The target is an F5/8 type C domain-containing protein from a Bacteroidota bacterium.

Target sequence: MKKIFLPLIFISIFFYSCSEKIIFPDNPYLDELEEFNSLSGFNAILIDDTASVNSAKRFQGHGDYPGVDDWFAVEINYGMVVLGGLPGQSAFYSIIKTYENSGGNKERYWKLLQVKPHPVFGYRPTLGVYQNNQKIRVAISKTLANSEYGEGGGWQLYISNYTTSLNRFAEISLSDTLVNKSIFKK

Starting antibody Fv, numbered sequentially along each chain: VH: QVQLVESGPALVKPTQTLTLTCSFSGFSLSKSYVRISWIRQPPGKALEWLALIWGFGLKVYSSSLKTRLTISKDTSKSQVVLTMTNMDPVDTATYYCARHIFTNTKPGDGMELWGRGTLVTVSS VL: QPVLTQPPSASGTPGQRVTISCSGSSSNFGNLIISWYQQVPGTAPKLLIYGDDERPSGVPDRFSGSKSATSASLAISGLQSEDEADYYCAAVEIKVRTTWVFGGGTKLTVL

A model of the two together, with the target as the first chain:
């Protein structure tokens, strides 16, 4: 019984060695995942989840959002902090780094996400702060396909089960002026 | 070697403003998920939580003291600063800073690493 | 803001098991995340238990935590003389993670 674990340890090492011996192009999103993990400070894992990707794409390619971003699926363990505009009403979220890159500025934040402003009320002035309470499967993409709404480059997450998987624990007010000097300091 | 050290000790007169600095090493506030709290303990009495700041800048204050407290950070100096206005003799206490534990396997929280504490005395 | 109530004192003899309770006045006690701290007089508190029942690295397994819908407990088995200290529970609400509260503390005497 205990010597079976020795083969398991050996098999684990052997599997890694065999995998590294033949290196083919893996999933085309490996570089994008590394960028996302570096920016989010989290270790999301690539998964094959066509349903999540297709669900996110349904909101694009027509109407106000004619471009379709390059979505891919990941799995996220407990404890990631995500930011949303409408508490409990939206499946779309972003990461803390988007807020930091905006300097906490309302217009800059939403332009990093290429979000159309309301024609009368403009951009939403607040963000809900959420944390996932369970492992989740999500679609993510960098926002680039609808450049009329801003420079983009921010990361978006489509979290289909947001009503049960996220707990809201804070709110952030976005400002009309750039107040975050830390962006310039690095 | 992870360490937190509070400034002081301090002697403060009633009505004055207290400023305490928590200086730390072995970790960085540039990690958005890092959290630092301030806690105080009057002589012979229970611990009382005062305020918390996240590495990304979210601030949380004790409900009863929030009008007197300001917490801030300086990431480049590895410092967190607490300011408390209108000090009174009842505010005499040892003040601690502490770093919260990080976990991503299930809901969990706690103040994992504590400074040694600093005595703040408020008297005329 | 919840109030956490602990007995002001507890005692035991070496080798025994002692439990220290932490109860709340709030109907939402089950929604709290509980942590436990040991404080030897003249020193800073030390985290014993976080997330209701988890031990950080370096804390002996004779310390254990549990939580029910209305209360939490710290158990110390195999009591040792160096366990003589003050013990605090603390709480934060799991869903909002805003404010923290400490219990009043329990002075443990090892007889």
């Amino acid at each position: 019984m205990k010597k079976i674990f020795l083969p398991l340890i050996f098999i684990s090492i052997f599997f890694y060695s065999c995998s590294e011996k033949i290196i083919f192009p893996d999933n085309p999103y490996l570089d994008e995942l590394e960028e996302f993990n570096s920016l989010s400070g989290f270790n999301a894992i690539l998964i094959d989840d066509t349903a999540s990707v297709n669900s996110a794409k349904r909101f694009q390619g027509h109407g106000d959002y004619p471009g379709v971003d390059d979505w891919f699926a990941v799995e996220i363990n407990y404890g990631m902090v995500v930011l949303g505009g409408l508490p409990g009403q939206s499946a779309f979220y972003s990461i803390i780094k988007t807020y930091e890159n905006s300097g906490g500025n309302k217009e800059r934040y939403w332009k990093l996400l290429q979000v159309k402003p309301h024609p009368v009320f403009g951009y939403r002035p607040t963000l809900g702060v959420y944390q996932n309470n369970q492992k989740i499967r999500v679609a993510i993409s960098k926002t680039l396909a609808n450049s009329e709404y801003g420079e983009g480059g921010g990361w978006q997450l489509y979290i289909s089960n947001y009503t049960t998987s996220l707990n809201r624990f804070a709110e952030i007010s976005l400002s009309d002026t750039l107040v975050n000097k830390s962006i310039f300091k690095k | 070697q992870v360490q937190l050290v509070e400034s002081g000790p301090a002697l403060v007169k009633p009505t004055q403003t207290l400023t305490l600095t928590c200086s730390f090493s072995g970790f960085s506030l540039s990690k958005s998920y890092v959290r630092i709290s301030w806690i105080r303990q009057p002589p012979g009495k229970a611990l009382e939580w005062l305020a918390l700041i996240w590495g990304f800048g979210l601030k949380v204050y004790s409900s009863s003291l929030k009008t007197r407290l300001t917490i801030s950070k300086d990431t480049s100096k590895s410092q967190v600063v607490l300011t408390m206005t209108n000090m009174d003799p009842v505010d005499t206490a040892t003040y601690y800073c502490a770093r919260h534990i990080f976990t991503n396997t299930k809901p969990g929280d706690g103040m994992e690493l504590w400074g040694r504490g600093t005595l703040v005395t408020v008297s005329s | 803001q919840p109030v956490l109530t602990q007995p002001p004192s507890a005692s035991g003899t070496p080798g025994q098991r002692v439990t220290i309770s932490c109860s709340g006045s709030s109907s939402n006690f089950g929604n709290l995340i509980i942590s436990w701290y040991q404080q030897v007089p003249g020193t800073a508190p030390k985290l014993l238990i976080y997330g209701d029942d988890e031990r950080p690295s370096g804390v002996p397994d004779r310390f254990s935590g549990s939580k029910s819908a209305t209360s939490a407990s710290l158990a110390i088995s195999g009591l040792q003389s160096e366990d003589e200290a003050d013990y605090y529970c603390a709480a934060v609400e799991i869903k909002v993670r805003t404010t923290w509260v400490f219990g009043g503390g329990t002075k443990l005497t090892v007889l």

All structures and binding outcomes here come from computed predictions, and none is measured.

## Design 1: heavy 32, light 96 and 99

The substitutions are heavy S32P + light V96T + light T99P. Heavy S32, in CDR-H1, rests against target I96. In CDR-L3, light V96 grazes target R168 and F169, while light T99 has no lasting contact.

This combination is predicted to bind better and becomes the working design. The new side chains touch little, but the antibody shifts, bringing heavy F56 and L58 against target F184 and heavy N104 against target N77. The prolines may help by restricting loop shape, though no single substitution can be credited.

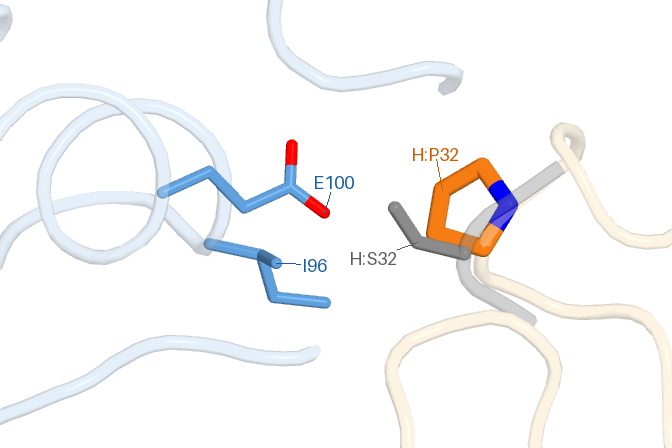
Heavy S32P near target I96 and E100, with the old side chain gray, the new one orange and target residues blue. Only one of the repeated predictions is pictured each time, with dashes for its possible hydrogen bonds; the text goes by what most predictions agree on, which may be fewer bonds.

## Design 2: heavy 104 and 106

Heavy N104V + K106V changes CDR-H3. Heavy N104 lies against target N77 and shares a backbone hydrogen bond with target Y78, which heavy K106 only brushes.

The pair is expected to reduce affinity sharply and is dropped. No reliable complex emerges. Valine has a backbone too, but its branching could favor a loop shape that misaligns the hydrogen bond.

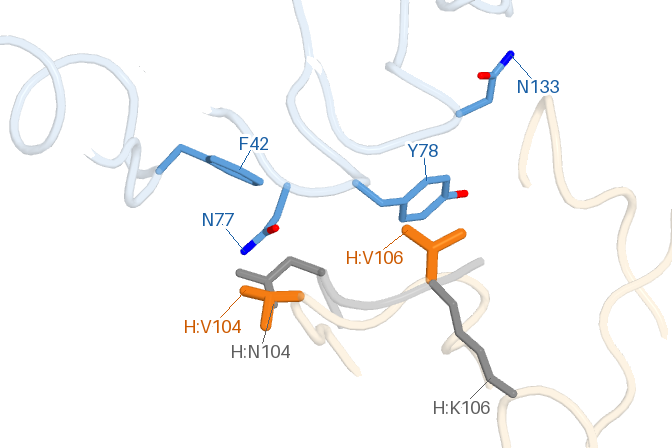
Heavy N104V + K106V overlaid on the earlier pose, with target F42, N77, Y78 and N133.

## Design 3: heavy 33, 57 and 60

In heavy Y33W + G57F + V60D, the outgoing tyrosine contacts target F42, M80 and V81 and hydrogen-bonds to the V81 backbone. In CDR-H2, heavy G57 skims target F184 and heavy V60 meets target K186.

The variant is predicted to bind far worse, with no dependable placement, and is set aside. Tryptophan lacks tyrosine's hydroxyl, and a bulky ring replacing glycine may strain CDR-H2. Any of the three changes could be responsible.

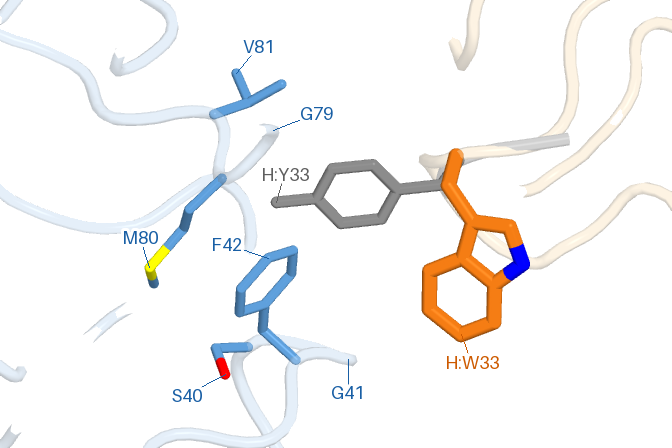
Heavy Y33W superimposed on the earlier pose, beside target S40, G41, F42, G79, M80 and V81.

## Design 4: heavy 56, 59 and 104

Next comes heavy F56W + K59D + N104F. Heavy F56, in CDR-H2, sits against target V81, I96 and F184, while heavy K59 makes no steady contact. Heavy N104 still engages target N77 and Y78.

A large reduction in affinity is expected, so the working design stays. The model cannot place this variant with confidence. Enlarging two contact residues may crowd the interface, although the charge reversal could also contribute.

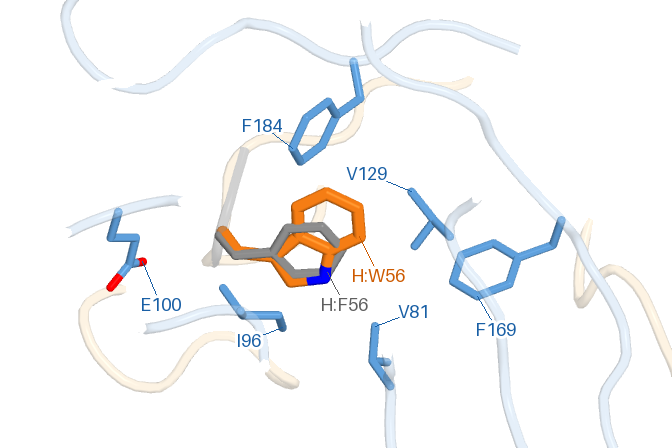
Heavy F56W laid onto the earlier pose, among target V81, I96, E100, V129, F169 and F184.

## Design 5: light 97

Light R97Q replaces a CDR-L3 arginine that hydrogen-bonds to target Y78 and Q131.

The substitution is expected to enhance affinity and joins the working design. Glutamine keeps the bond to target Q131, gives up the one to Y78 and settles against F169. Heavy P32 and Y33 now pack against target I96. Meanwhile, heavy N104 loosens from target N77 and loses its backbone bond, and light T98 leaves target K186. A shorter, neutral side chain probably lets the antibody seat more closely on the hydrophobic surface, outweighing the lost hydrogen bonds.

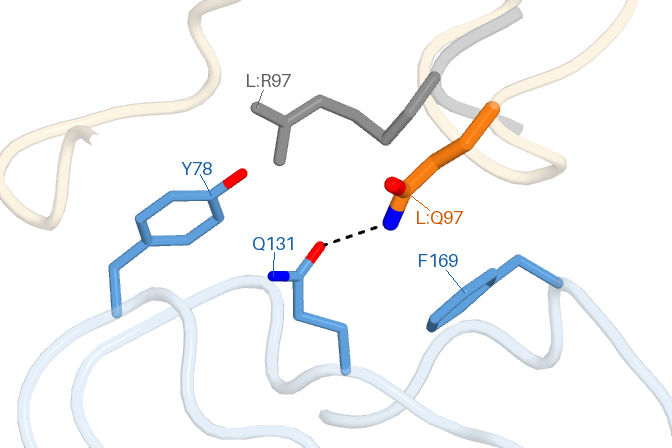
Light R97Q with target Y78, Q131 and F169.

## Design 6: heavy 104

Heavy N104G removes a side chain that now only grazes target F42, N77 and Y78.

The design is predicted to bind worse, and asparagine stays. Glycine brushes the same residues, so the contacts do not explain the decline. Added flexibility in CDR-H3 is one possibility.

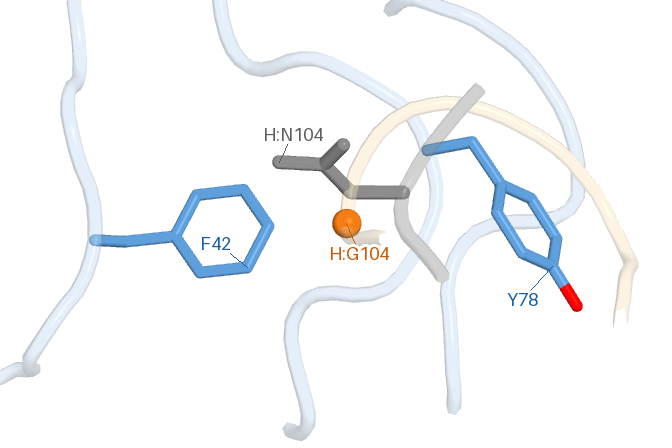
Heavy N104G beside target F42 and Y78.

## Design 7: heavy 33, light 96 and 97

This design combines heavy Y33T + light T96P + light Q97T. Heavy Y33 spans target F42, M80, V81 and I96 and bonds to the V81 backbone. Light T96 brushes target F169, while light Q97 rests on it and hydrogen-bonds to target Q131.

Together they are expected to reduce affinity greatly, and none is kept. No trustworthy pose is found. Both threonines may be too short to reach the old partners, and proline may reshape CDR-L3.

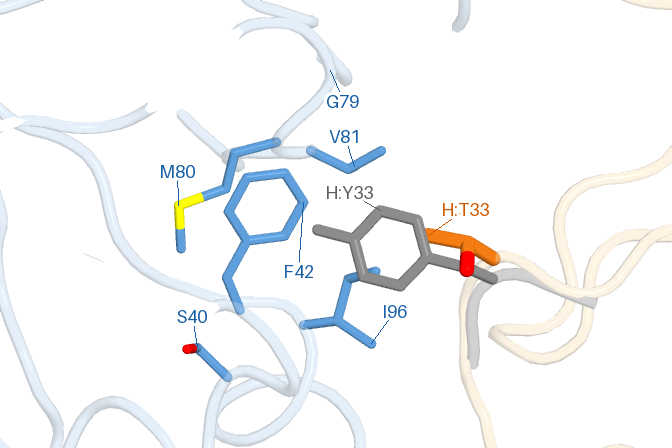
Heavy Y33T overlaid on the earlier pose, with target S40, F42, G79, M80, V81 and I96.

## Design 8: heavy 56

Heavy F56D puts aspartate in place of a ring that leans on I96, in a target helix.

This variant is predicted to bind much worse and is discarded. It has no confident placement on the target. A small, charged side chain probably cannot replace the ring's hydrophobic packing, and nearby target E100 may repel it.

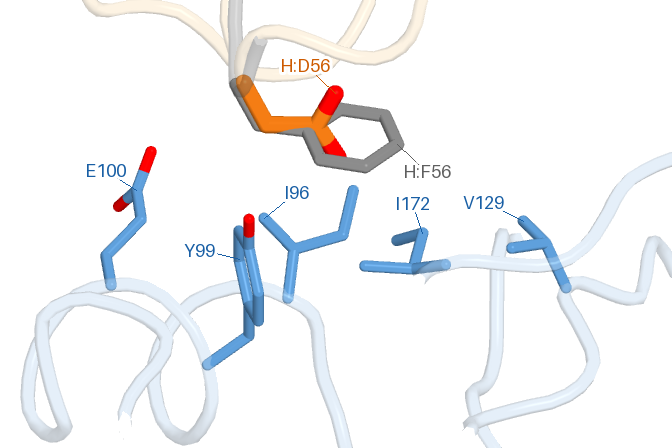
Heavy F56D superimposed on the earlier pose, near target I96, Y99, E100, V129 and I172.

## Design 9: heavy 104

Heavy N104V appears alone here, replacing the asparagine that lightly touches target F42, N77 and Y78.

It is expected to reduce affinity, so the working design is unchanged. Valine does pack against target F42, showing that a closer hydrophobic contact need not help. Since glycine also fares worse, asparagine may support a loop shape that neither replacement maintains.

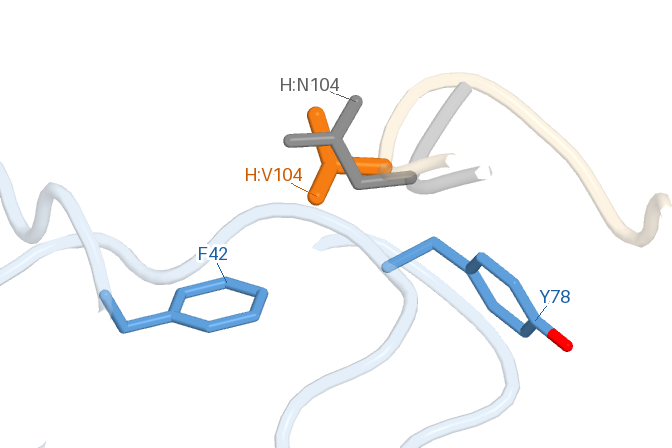
Heavy N104V next to target F42 and Y78.

## Design 10: heavy 56 and 107, light 95

Heavy F56V + heavy P107T + light K95N alters three loops. Heavy F56 contacts target I96, heavy P107 in CDR-H3 lies on target Y78, and light K95 in CDR-L3 meets target N167.

The result is predicted to bind far worse and is not retained. Its position on the target is uncertain. Valine is hydrophobic but may lack the ring's reach, while losing proline could loosen CDR-H3. The separate contributions remain unknown.

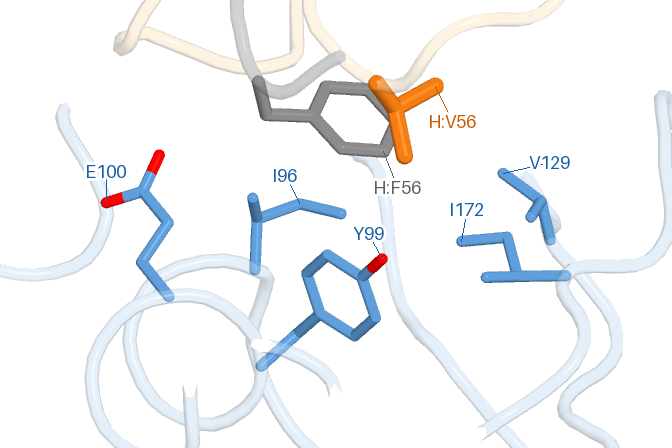
Heavy F56V with target I96, Y99, E100, V129 and I172.

## Design 11: heavy 54

Heavy W54F shrinks a CDR-H2 side chain that contacts V81 and F169, both on target strands.

This single substitution is expected to reduce affinity steeply, and tryptophan remains. The variant yields no reliable pose. Aromatic character alone seems insufficient: the broader indole ring is probably needed to cover both target residues.

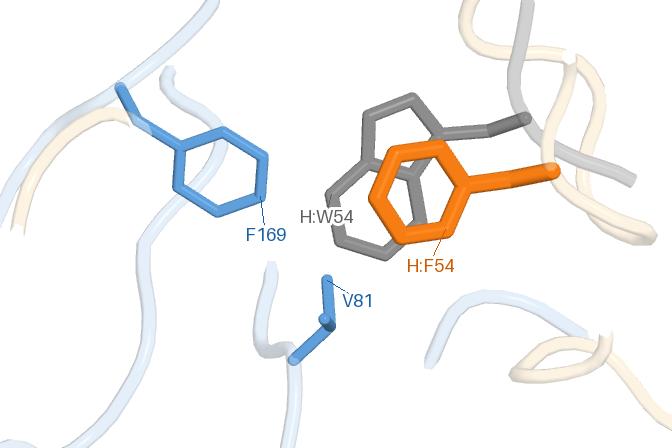
Heavy W54F beside target V81 and F169.

## Design 12: heavy 60, light 94

The substitutions are heavy V60F + light I94R. Heavy V60 has no steady contact in the current working design, and light I94, in CDR-L3, just brushes target N167.

The pair is predicted to bind better and becomes the working design. Heavy F60 reaches target F169, and heavy F56 gains contact with target E100. Light R94 has no lasting partner. Extra aromatic packing is a plausible source of the gain, but neither substitution is tested alone.

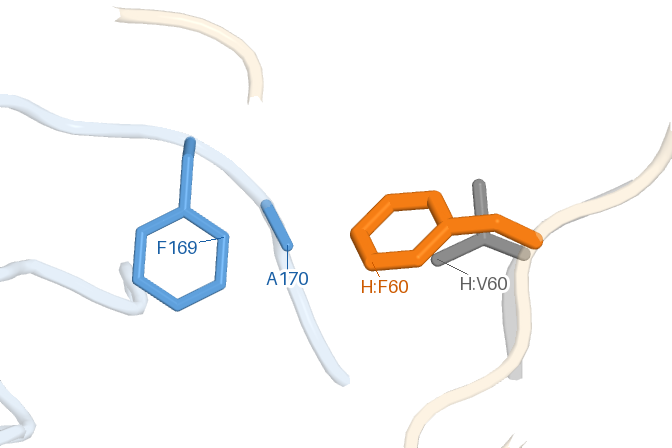
Heavy V60F with target F169 and A170.

## Design 13: heavy 33, 56 and 58

Heavy Y33F + F56Y + L58I makes three conservative changes. Heavy Y33 retains its broad packing and its bond to the target V81 backbone. Heavy F56 lies along target I96, Y99 and E100, and heavy L58, in CDR-H2, covers target F169 and A170.

The variant is predicted to bind much worse and is dropped. No convincing complex is modelled. Removing one hydroxyl may cost the hydrogen bond, adding another may disturb the helix contact, and isoleucine branches differently from leucine. Chemical similarity does not guarantee a similar fit.

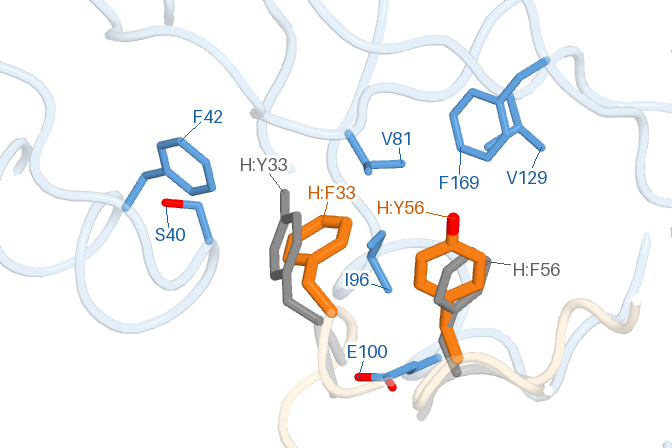
Heavy Y33F + F56Y laid onto the earlier pose, with target S40, F42, V81, I96, E100, V129 and F169.

## Design 14: heavy 32 and 102, light 54

Heavy P32S + heavy F102N + light E54D includes a return to the starting serine. Heavy P32 touches target I96, and heavy F102, in CDR-H3, packs against target F42. Light E54, in CDR-L2, has no steady contact.

A large reduction in affinity is expected, and the working design stands. Heavy S32 still meets target I96, but heavy N102 and light D54 have no stable partners, and heavy Y33 loses target F42. Weaker packing there or a more flexible CDR-H1 could be responsible.

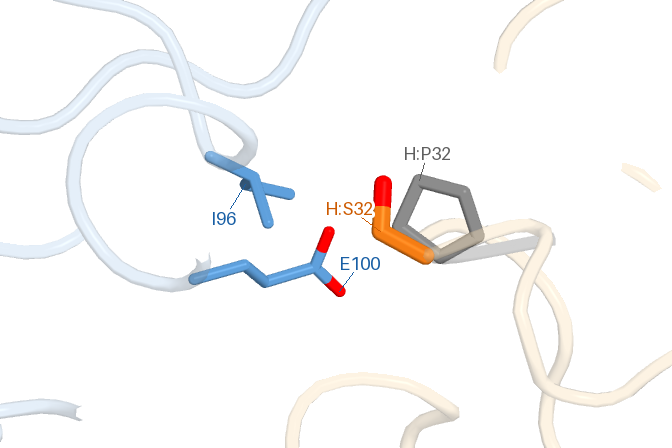
Heavy P32S near target I96 and E100.

## Design 15: heavy 33

Heavy Y33T, now alone, replaces the tyrosine that contacts target F42, M80, V81 and I96 and bonds to the V81 backbone.

It is predicted to bind worse and is not adopted. Threonine makes no lasting contact, probably because it is too short. Heavy F102 and N104 leave target F42 for target M80 and N77, respectively, a rearrangement that apparently cannot make up for the missing tyrosine.

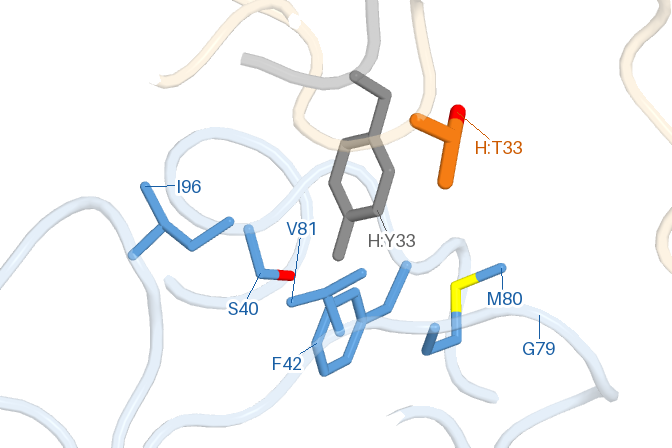
Heavy Y33T among target S40, F42, G79, M80, V81 and I96.

## Design 16: heavy 102, light 93

Heavy F102N + light E93D replaces the ring resting on target F42 and shortens a CDR-L3 glutamate that has no steady contact.

The design is predicted to bind about equally well, and the working design is kept. Neither new residue holds a contact, so the heavy F102 ring appears dispensable. This suggests that the decline in design 14 involves heavy P32S or light E54D, perhaps in combination with heavy F102N.

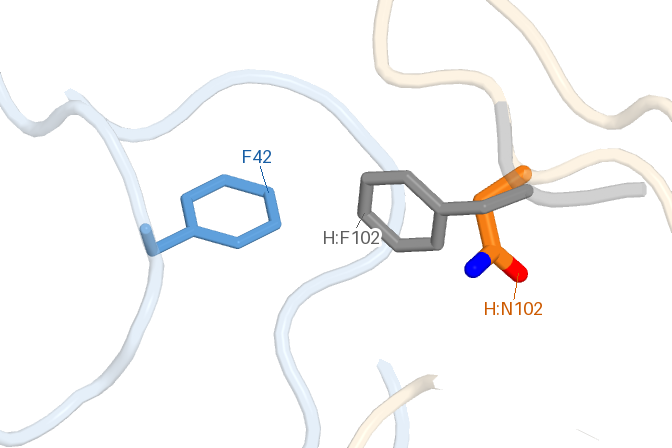
Heavy F102N beside target F42.

## What the predictions favor

Design 12 is the best overall, carrying heavy S32P + V60F and light I94R + V96T + R97Q + T99P. It has a confidently modelled interface and is predicted to bind far better than the starting antibody.

Final sequence: VH: QVQLVESGPALVKPTQTLTLTCSFSGFSLSKPYVRISWIRQPPGKALEWLALIWGFGLKFYSSSLKTRLTISKDTSKSQVVLTMTNMDPVDTATYYCARHIFTNTKPGDGMELWGRGTLVTVSS VL: QPVLTQPPSASGTPGQRVTISCSGSSSNFGNLIISWYQQVPGTAPKLLIYGDDERPSGVPDRFSGSKSATSASLAISGLQSEDEADYYCAAVERKTQTPWVFGGGTKLTVL

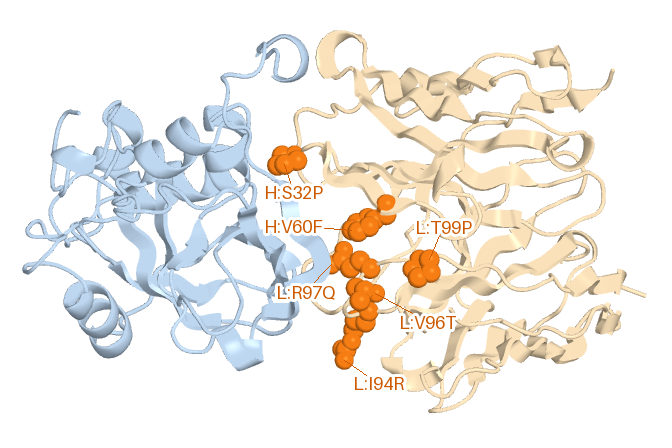
The whole final complex, with the target pale blue, the antibody pale orange and side chains that differ from the start as orange spheres.

The predictions favor aromatic coverage of the hydrophobic surface around target M80, V81, I96 and F169. Single substitutions support tyrosine at heavy 33, which combines packing with a hydrogen bond to the target backbone, tryptophan at heavy 54 across target V81 and F169, and phenylalanine at heavy 56 against the target helix. They also support neutral glutamine at light 97, bonding to target Q131, and asparagine at heavy 104.

Proline at heavy 32 and phenylalanine at heavy 60 are favored only as parts of combinations. Heavy L58, heavy P107 and light K95 make contacts whose individual worth is untested, while heavy 102 appears tolerant.

The predictions argue against shrinking the aromatics at heavy 33 and 54, putting a negative charge at heavy 56, using glycine or valine at heavy 104, or changing several central contact residues at once, even conservatively.